# Side-chain choices in a minibinder against MsrA

The target is bacterial peptide methionine sulfoxide reductase MsrA.

Target sequence: MNRHISSIAMLTALLSPPLQAQSFKYETAILAGGCFWCVESDYEKLDGVVDAISGYTDGHLDMPSYEEVSMGGTGHIEAVEVIYDPKRVSYDEILDYFWRHIDPTRDDGQFCDRGPQYRPVIFYRGSKQKAAAYQSLSKLRQNKPFEAQIKVELKPVATFYPAEEYHQDYYLKNPVRYKYYRYACRRDQRVESLWGSH

Starting minibinder, 86 residues: MKIKEYLAMLAQLLIEVLKGGDEIAEKLKKTEDNIEELYRDNPNFDIEELKADHAKLKELIAAGDVEGAKRQIFKMAEKLEPVDNQ

Folding the sequences together gives this model.
């Protein structure tokens, strides 16, 4: 009575269920804050976030590639679909986190990344998120510790296209290259300068 | 120790070197001290090459050669990453 564990076991371990099979328990927020490697990394560190998916949205081209978005002309923006447990983190808290992890004063790009594909946007889903997003922006304008005007756009969601697998979880797959890129862009230093010493 | 954990240590050392921080020696020692544990869990890579690469990194850091240290850390990381990630 010989049990042989063959190469077939290795092939059957390749796929997890899609996150869509779990969507009834979780909610989503779509946020653009420049390079989606960095936005994905930041949100996967927020307690209550189940996953974050790097992708493209708001453009005219269906199923765009990274190269097509990078060349311009598609209208697409680099964005992250944040999947969260609403019992552990609220949409309001996700937006509070957004404001503290992007440069809300720049719409020509973010940090070292220039171009319309890198502009900051909150994409709201339905009237509840719309109202929360406008309230969050209003509170930021009233309470910000910096003088510069807020240049983040609030838009309804459009079709979200996941980016190529190479881009997903880049900060985990390529930690040395990712950390260097993030440091060289001065992302964290710029955010600290806006909010002051903490 | 898993390869990705060691790569995270190298990434932390890189940033400390680039910023000229106070923890270079501590993080360098941490990456050195964990070479044996990394090999124990990943016996197919060349531990003597990794030790030699790390010794060269120590020399570059001691010389204040920040760009050389950066390139050496990238070289070490590339050797440790799975071929599929490159």
């Amino acid at each position: 009575m010989n049990r042989h564990i063959s190469s077939i076991a290795m092939l059957t371990a390749l796929l997890s269920p899609p996150l869509q099979a779990q969507s009834f328990k979780y909610e989503t927020a779509i946020l653009a804050g420049g390079c989606f490697w960095c936005v994905e990394s930041d949100y996967e560190k927020l307690d209550g976030v189940v996953d974050a998916i790097s992708g493209y949205t708001d453009g005219h081209l269906d199923m765009p590639s990274y190269e097509e978005v990078s060349m311009g002309g598609t209208g697409h923006i680099e964005a992250v679909e944040v999947i969260y447990d609403p019992k552990r983190v609220s949409y309001d808290e996700i937006l509070d986190y957004f404001w503290r992890h992007i440069d809300p004063t720049r719409d020509d790009g973010q940090f070292c990344d220039r171009g319309p594909q890198y502009r900051p946007v909150i994409f709201y889903r339905g009237s509840k998120q719309k109202a929360a997003a406008y309230q969050s922006l209003s509170k930021l304008r009233q309470n910000k510790p910096f003088e510069a005007q807020i240049k983040v756009e609030l838009k309804p969601v459009a079709t979200f296209y996941p980016a190529e697998e190479y881009h997903q979880d880049y900060y985990l797959k390529n930690p040395v290259r990712y950390k260097y890129y993030r440091y060289a862009c001065r992302r964290d230093q710029r955010v600290e300068s806006l909010w002051g010493s903490h | 120790m898993k390869i990705k954990e060691y790569l995270a240590m190298l990434a932390q050392l890189l940033i400390e070197v680039l910023k000229g921080g106070d923890e270079i020696a501590e993080k360098l020692k941490k990456t050195e001290d964990n070479i044996e544990e990394l090999y124990r869990d990943n016996p197919n890579f060349d531990i003597e090459e990794l030790k030699a690469d790390h010794a060269k990194l120590k020399e570059l850091i001691a010389a204040g050669d920040v760009e050389g240290a950066k390139r050496q850390i990238f070289k070490m990381a590339e050797k440790l990453e799975p071929v599929d990630n490159q």

All structures and binding effects described here are computed predictions, and none has been measured.

## Helix 1 and the target's tyrosines

The first design carries L14W, in helix 1 of the binder, where the leucine rests against target Y180. The mutation is predicted to destabilize the complex severely, and the starting design is kept. With tryptophan, the binder cannot be placed on the target with confidence. The indole ring is much larger than a leucine side chain and probably does not fit the space beside Y180.

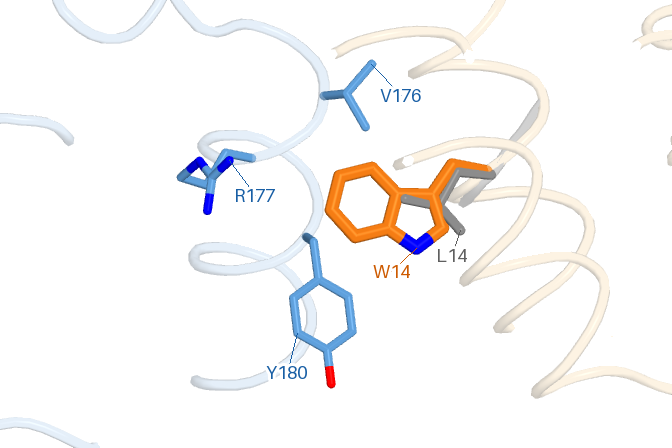
L14W laid onto the earlier design's pose, with the old side chain in gray, the new one in orange and target V176, R177 and Y180 in blue. The close-ups each come from a single predicted structure, whose polar contacts are dashed; some don't hold up in repeat predictions, and the text doesn't count them.

I15M changes the next binder residue, which touches target K179 and Y183. The modelled interaction is about as strong as before, so isoleucine stays. Methionine reaches the same target residues, and elsewhere binder E81 gains a salt bridge to target R177. Either nonpolar side chain, branched or flexible, seems able to cover this patch.

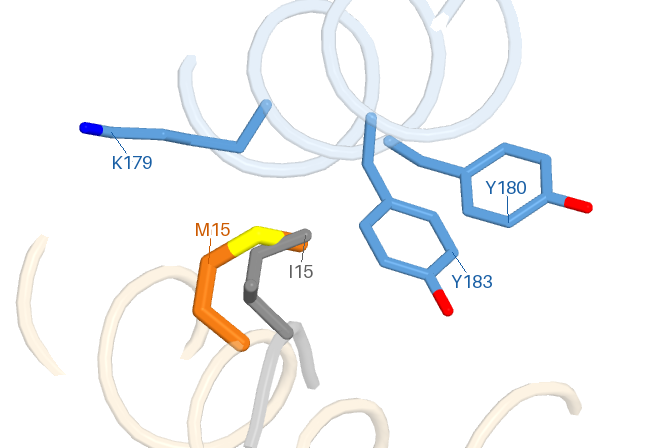
I15M with target K179, Y180 and Y183.

L18D puts a short, negatively charged side chain in place of a helix 1 leucine that lies against target Y180 and Y183. This is expected to enhance affinity, and the variant becomes the best design so far. D18 stays in contact with both tyrosines and also hydrogen-bonds to them. Binder K70 gains a hydrogen bond to target Y180 and binder L7 reaches target V176, while binder I15 loses target K179. A tyrosine offers a hydroxyl as well as a ring, and the gain likely comes from giving those hydroxyls a good acceptor.

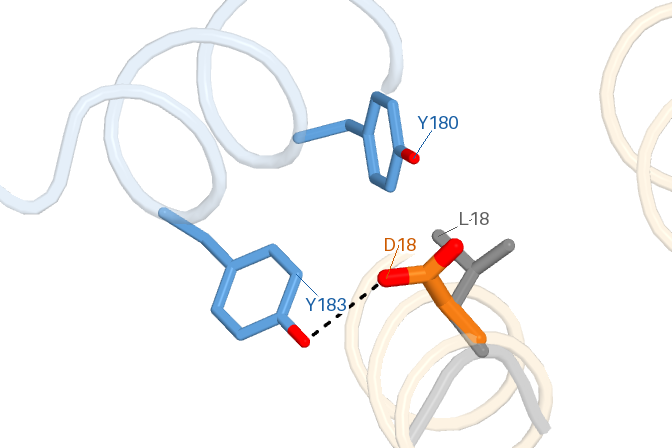
L18D with target Y180 and Y183, the old binder laid onto the new pose.

## The middle of helix 4

With D18 in place, R71A shortens a helix 4 arginine that has no lasting contact with the target. The mutation is predicted to be tolerated, with no clear benefit, and is not carried forward. Alanine does not engage the target either, which suggests that this side chain matters little to the interface.

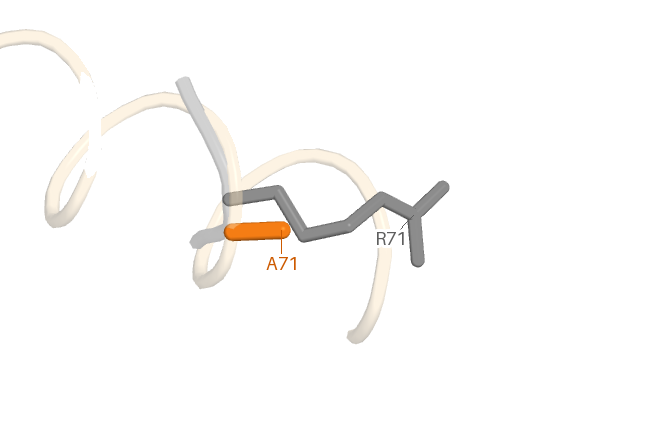
R71A, with no target residue near enough to be drawn.

Binder F74 lies against target V176, R177 and Y180, and F74Y adds only a hydroxyl to its ring. By the score, this design is far inferior to the best design so far. No reliable binding arrangement emerges. One plausible reason is that the ring occupies a snug, largely nonpolar site, where a hydroxyl would crowd its neighbours or be buried without a partner.

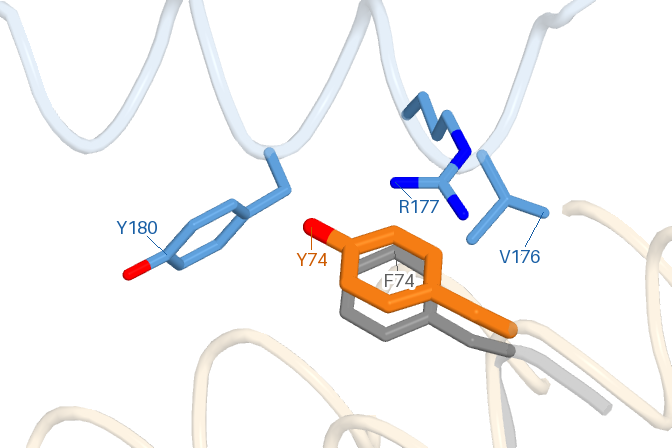
F74Y with target V176, R177 and Y180.

One helical turn away, K70I replaces a binder lysine that both leans on target Y180 and hydrogen-bonds to it. The modelled interaction gets much weaker, and the binder's position becomes uncertain. Isoleucine offers nonpolar surface, but it is shorter, branched and has no side-chain donor. The site probably needs lysine's reach, its amino group, or both.

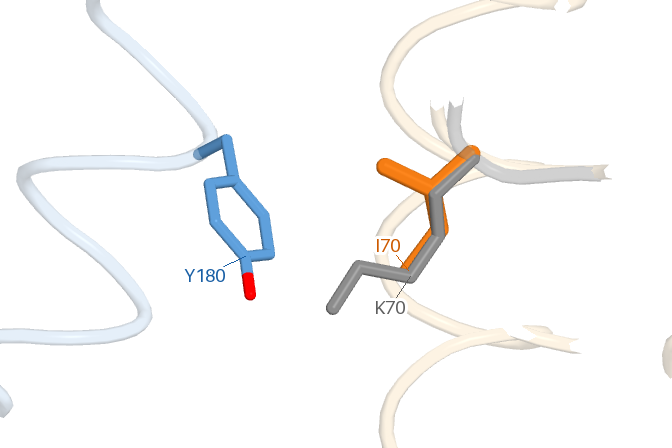
K70I laid onto the earlier design's pose, beside target Y180.

## Around target P175, V176 and Y180

L10F enlarges a helix 1 residue that only grazes target V176. This mutation is expected to reduce affinity, so leucine is kept. Phenylalanine remains just as marginal to V176, and the contacts do not explain the loss. The larger ring may disturb the binder's own packing.

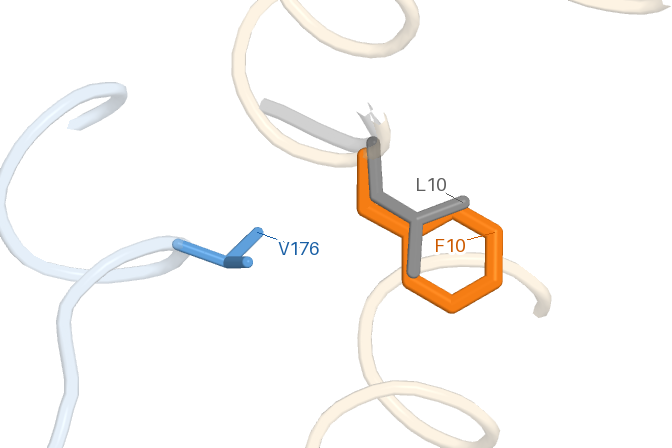
L10F near target V176.

In helix 4, binder E81 brushes the target stretch K173, N174, P175 and V176, and E81W trades its carboxylate for a large aromatic group. The change is predicted to be highly damaging, leaving no trustworthy model of the complex. Light contact need not mean spare room: a flexible glutamate may fit along this stretch where a rigid indole cannot.

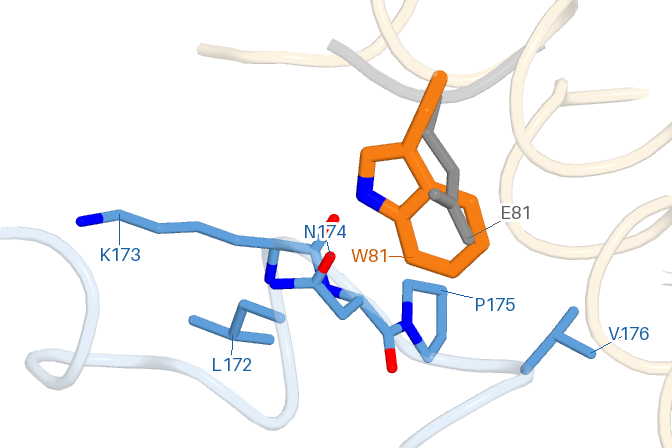
E81W laid onto the earlier design's pose, with target L172, K173, N174, P175 and V176.

L14F returns to the binder leucine against target Y180, this time with an aromatic side chain smaller than tryptophan. The design is far inferior by the score, and its placement on the target is unresolved. Since both aromatic replacements fare badly, the site appears to select for leucine's size and shape, and hydrophobicity alone seems insufficient.

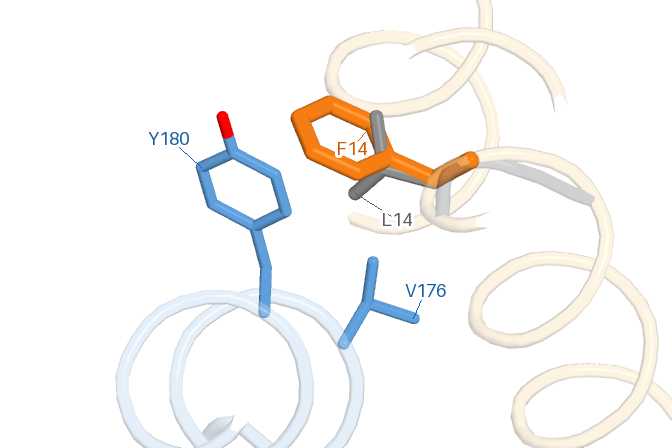
L14F laid onto the earlier design's pose, with target V176 and Y180.

Near the end of helix 4, D84L replaces an aspartate that makes no consistent target contact. It is predicted to stabilize the complex greatly, making L18D+D84L the best design so far. The new leucine sits against target P175. Proline's ring presents a nonpolar surface that offers little to a carboxylate, and covering it with leucine probably extends the hydrophobic interface. Leucine also favors helices more than aspartate does, which may steady this end of the binder.

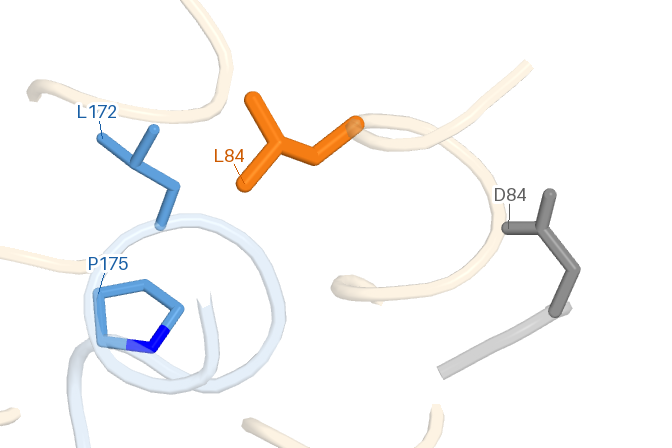
D84L with target L172 and P175, the old binder laid onto the new pose.

## Along the target helix, from V176 to Y183

K70A cuts the binder lysine back to a methyl group, where the full side chain contacts target Y180 and forms a hydrogen bond with it. A large drop in affinity is expected, and the binder has no dependable placement. Alanine is unlikely to clash, so crowding cannot readily explain both this result and K70I. The simpler inference is that both lose what lysine provides to Y180.

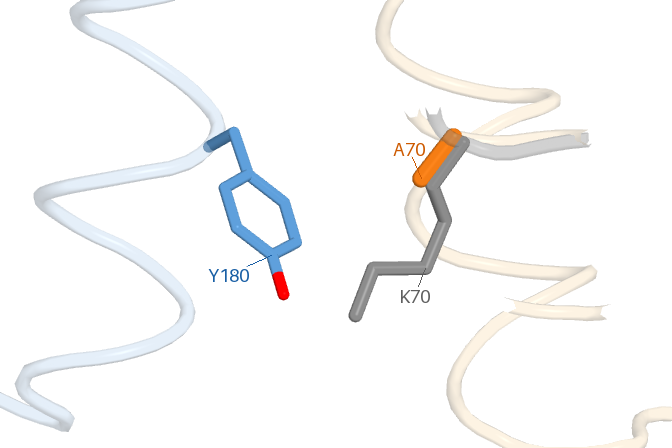
K70A laid onto the earlier design's pose, beside target Y180.

Binder A11, in helix 1, sits against target V176 and K179, and A11L adds nonpolar bulk there. The modelled interaction becomes far weaker, with no well-defined bound arrangement. An alanine within an interface often marks a place where helices approach closely, and leucine may wedge them apart here.

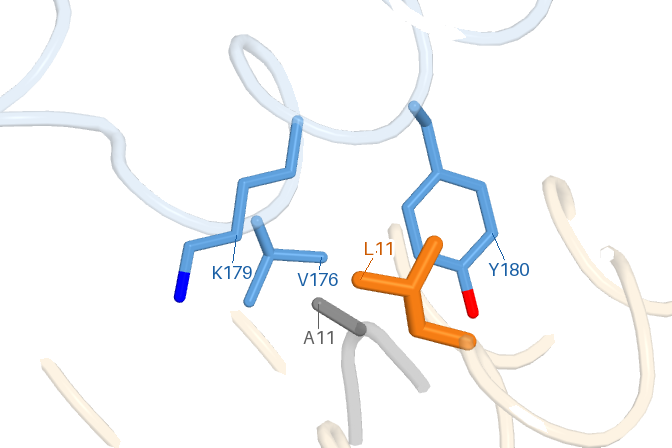
A11L with target V176, K179 and Y180.

D18Y puts an aromatic ring in place of the binder aspartate that touches and hydrogen-bonds to target Y180 and Y183. The design is inferior by the score, and D18 stays. The binder is now modelled in a different pose, with Y18 against target D51, I53 and I83, so these contacts are not additions to the existing interface. Of leucine, tyrosine and aspartate, the compact hydrogen-bond acceptor seems the best match for the target's tyrosines.

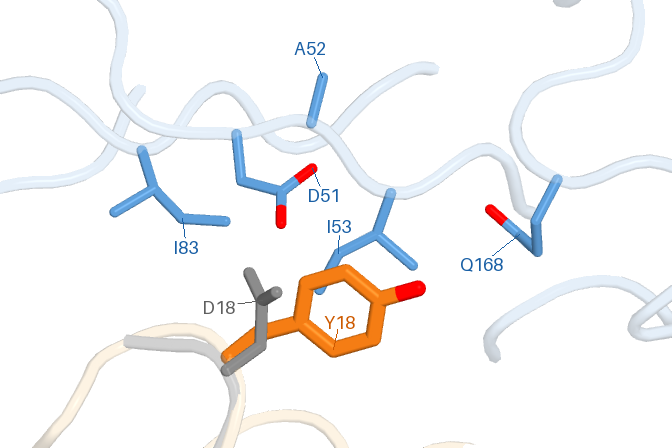
D18Y with target D51, A52, I53, I83 and Q168, the old binder laid onto the new pose.

F74E exchanges the binder ring that contacts target V176, R177 and Y180 for an acidic side chain. This is predicted to destabilize the complex strongly. Although glutamate could in principle pair with R177, it keeps no steady hold on the target, and binder D18 loses both its hydrogen bond and its packing with target Y183. Together with F74Y, this suggests that position 74 needs a well-fitting nonpolar group, which may also help hold helix 1 in position against the target.

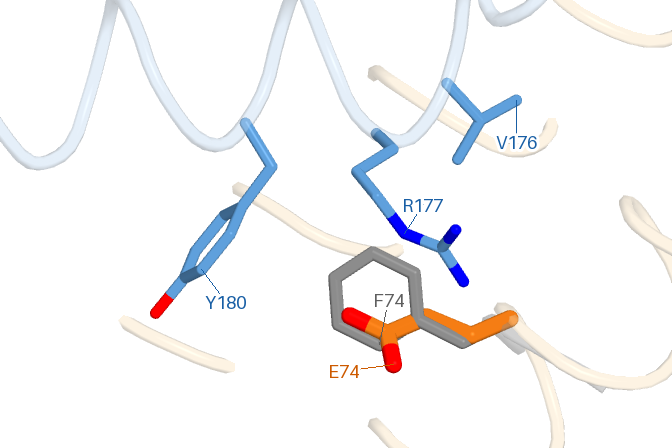
F74E with target V176, R177 and Y180.

In helix 4, binder A77 touches target V176, and A77T gives it a slightly larger, branched side chain with a hydroxyl. The mutation is predicted to be damaging, and alanine is retained. Threonine still meets V176, but binder E81 loses a contact with target P175 that it has in the best design so far. The extra bulk may nudge the helix away, and threonine's lower helix preference could also contribute.

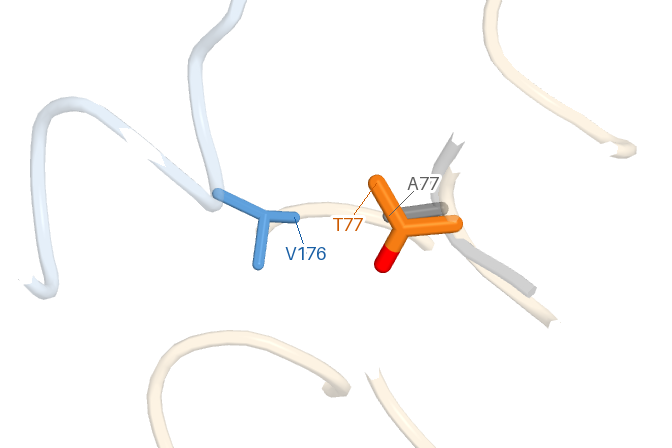
A77T beside target V176.

## Charged and polar surface positions

E26S removes a charge from binder helix 2, at a position without any persistent target contact. Predicted affinity is essentially unchanged, and the mutation is not kept. Serine is likewise out of contact, so the neutral outcome probably reflects its distance from the interface.

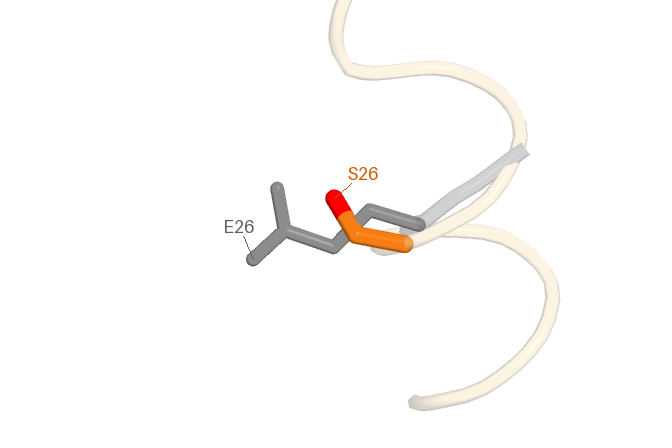
E26S, with no target residue close enough to appear.

Binder E78, in helix 4, forms a salt bridge with target R177, and E78D keeps the charge while shortening the side chain by one methylene group. The modelled interaction gets stronger, and L18D+D84L+E78D becomes the best design so far. Aspartate preserves the salt bridge, and binder E81 gains a hydrogen bond to the backbone of target V176. The shorter side chain has less freedom to lose on pairing, and it may let helix 4 settle so that E81 reaches the backbone.

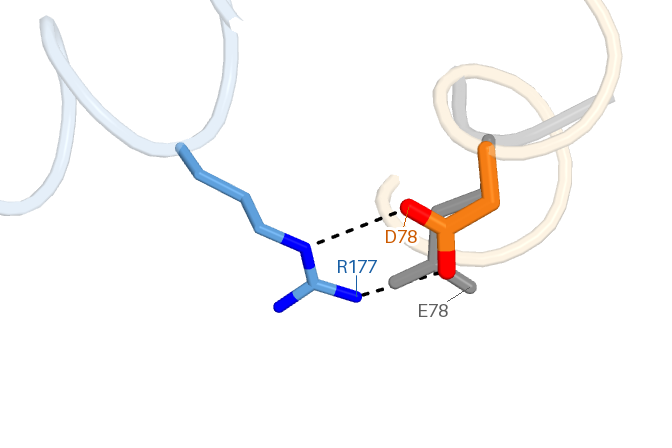
E78D beside target R177.

Q12D introduces a negative charge in helix 1, where the glutamine has no regular partner on the target. By the score the design is neither superior nor inferior, so glutamine stays. D12 does form a salt bridge with target K179, and binder I15 regains its contact with that lysine. An exposed ion pair may barely repay the cost of displacing water, and aspartate is a poor helix former, either of which could explain the lack of net gain.

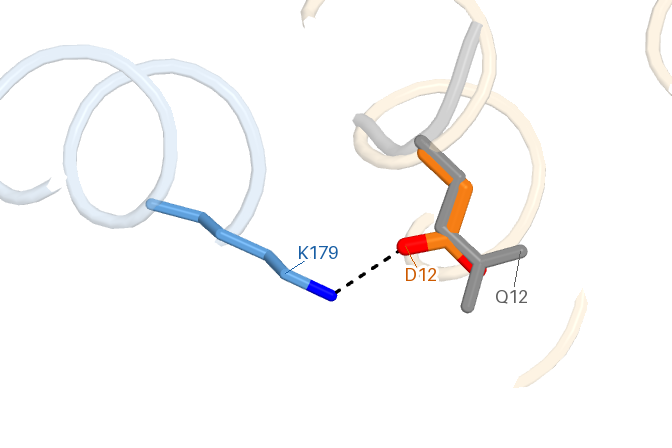
Q12D beside target K179.

## The interface as a whole

The best design overall carries L18D+E78D+D84L. It is far superior to the start by the score, and its interface is predicted with confidence.

Final sequence: MKIKEYLAMLAQLLIEVDKGGDEIAEKLKKTEDNIEELYRDNPNFDIEELKADHAKLKELIAAGDVEGAKRQIFKMADKLEPVLNQ

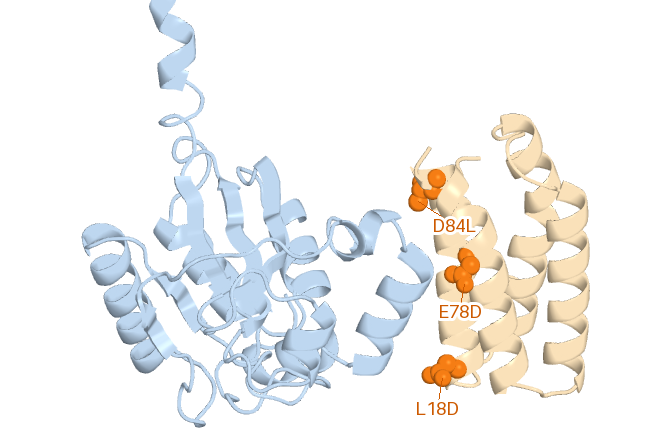
The whole final complex, with the target in pale blue, the binder in pale orange and the side chains that differ from the start as orange spheres.

The predictions favor a binder that lays helices 1 and 4 along the mostly helical target stretch from K173 to Y183. Its nonpolar contacts come from closely fitted side chains: binder F74 against target V176, R177 and Y180, binder L14 against target Y180, and binder L7 and L84 over target P175. Binder position 15 accepts isoleucine or methionine beside target Y183, while positions 11 and 77 do better as alanine, close to target V176.

Among polar groups, the predictions favor aspartate at binder position 18 to hydrogen-bond with target Y180 and Y183, lysine at 70 to engage Y180, and aspartate at 78 to pair with target R177. Glutamate at binder position 81 supplies a hydrogen bond to the target backbone at V176. The mutations tried at binder positions 12, 26 and 71 make little predicted difference.

The binder changes to avoid, on this computed evidence, are aromatic residues at 10, 14, 18 and 81, added bulk at 11 and 77, a hydroxyl or negative charge at 74, and a shorter nonpolar residue in place of K70.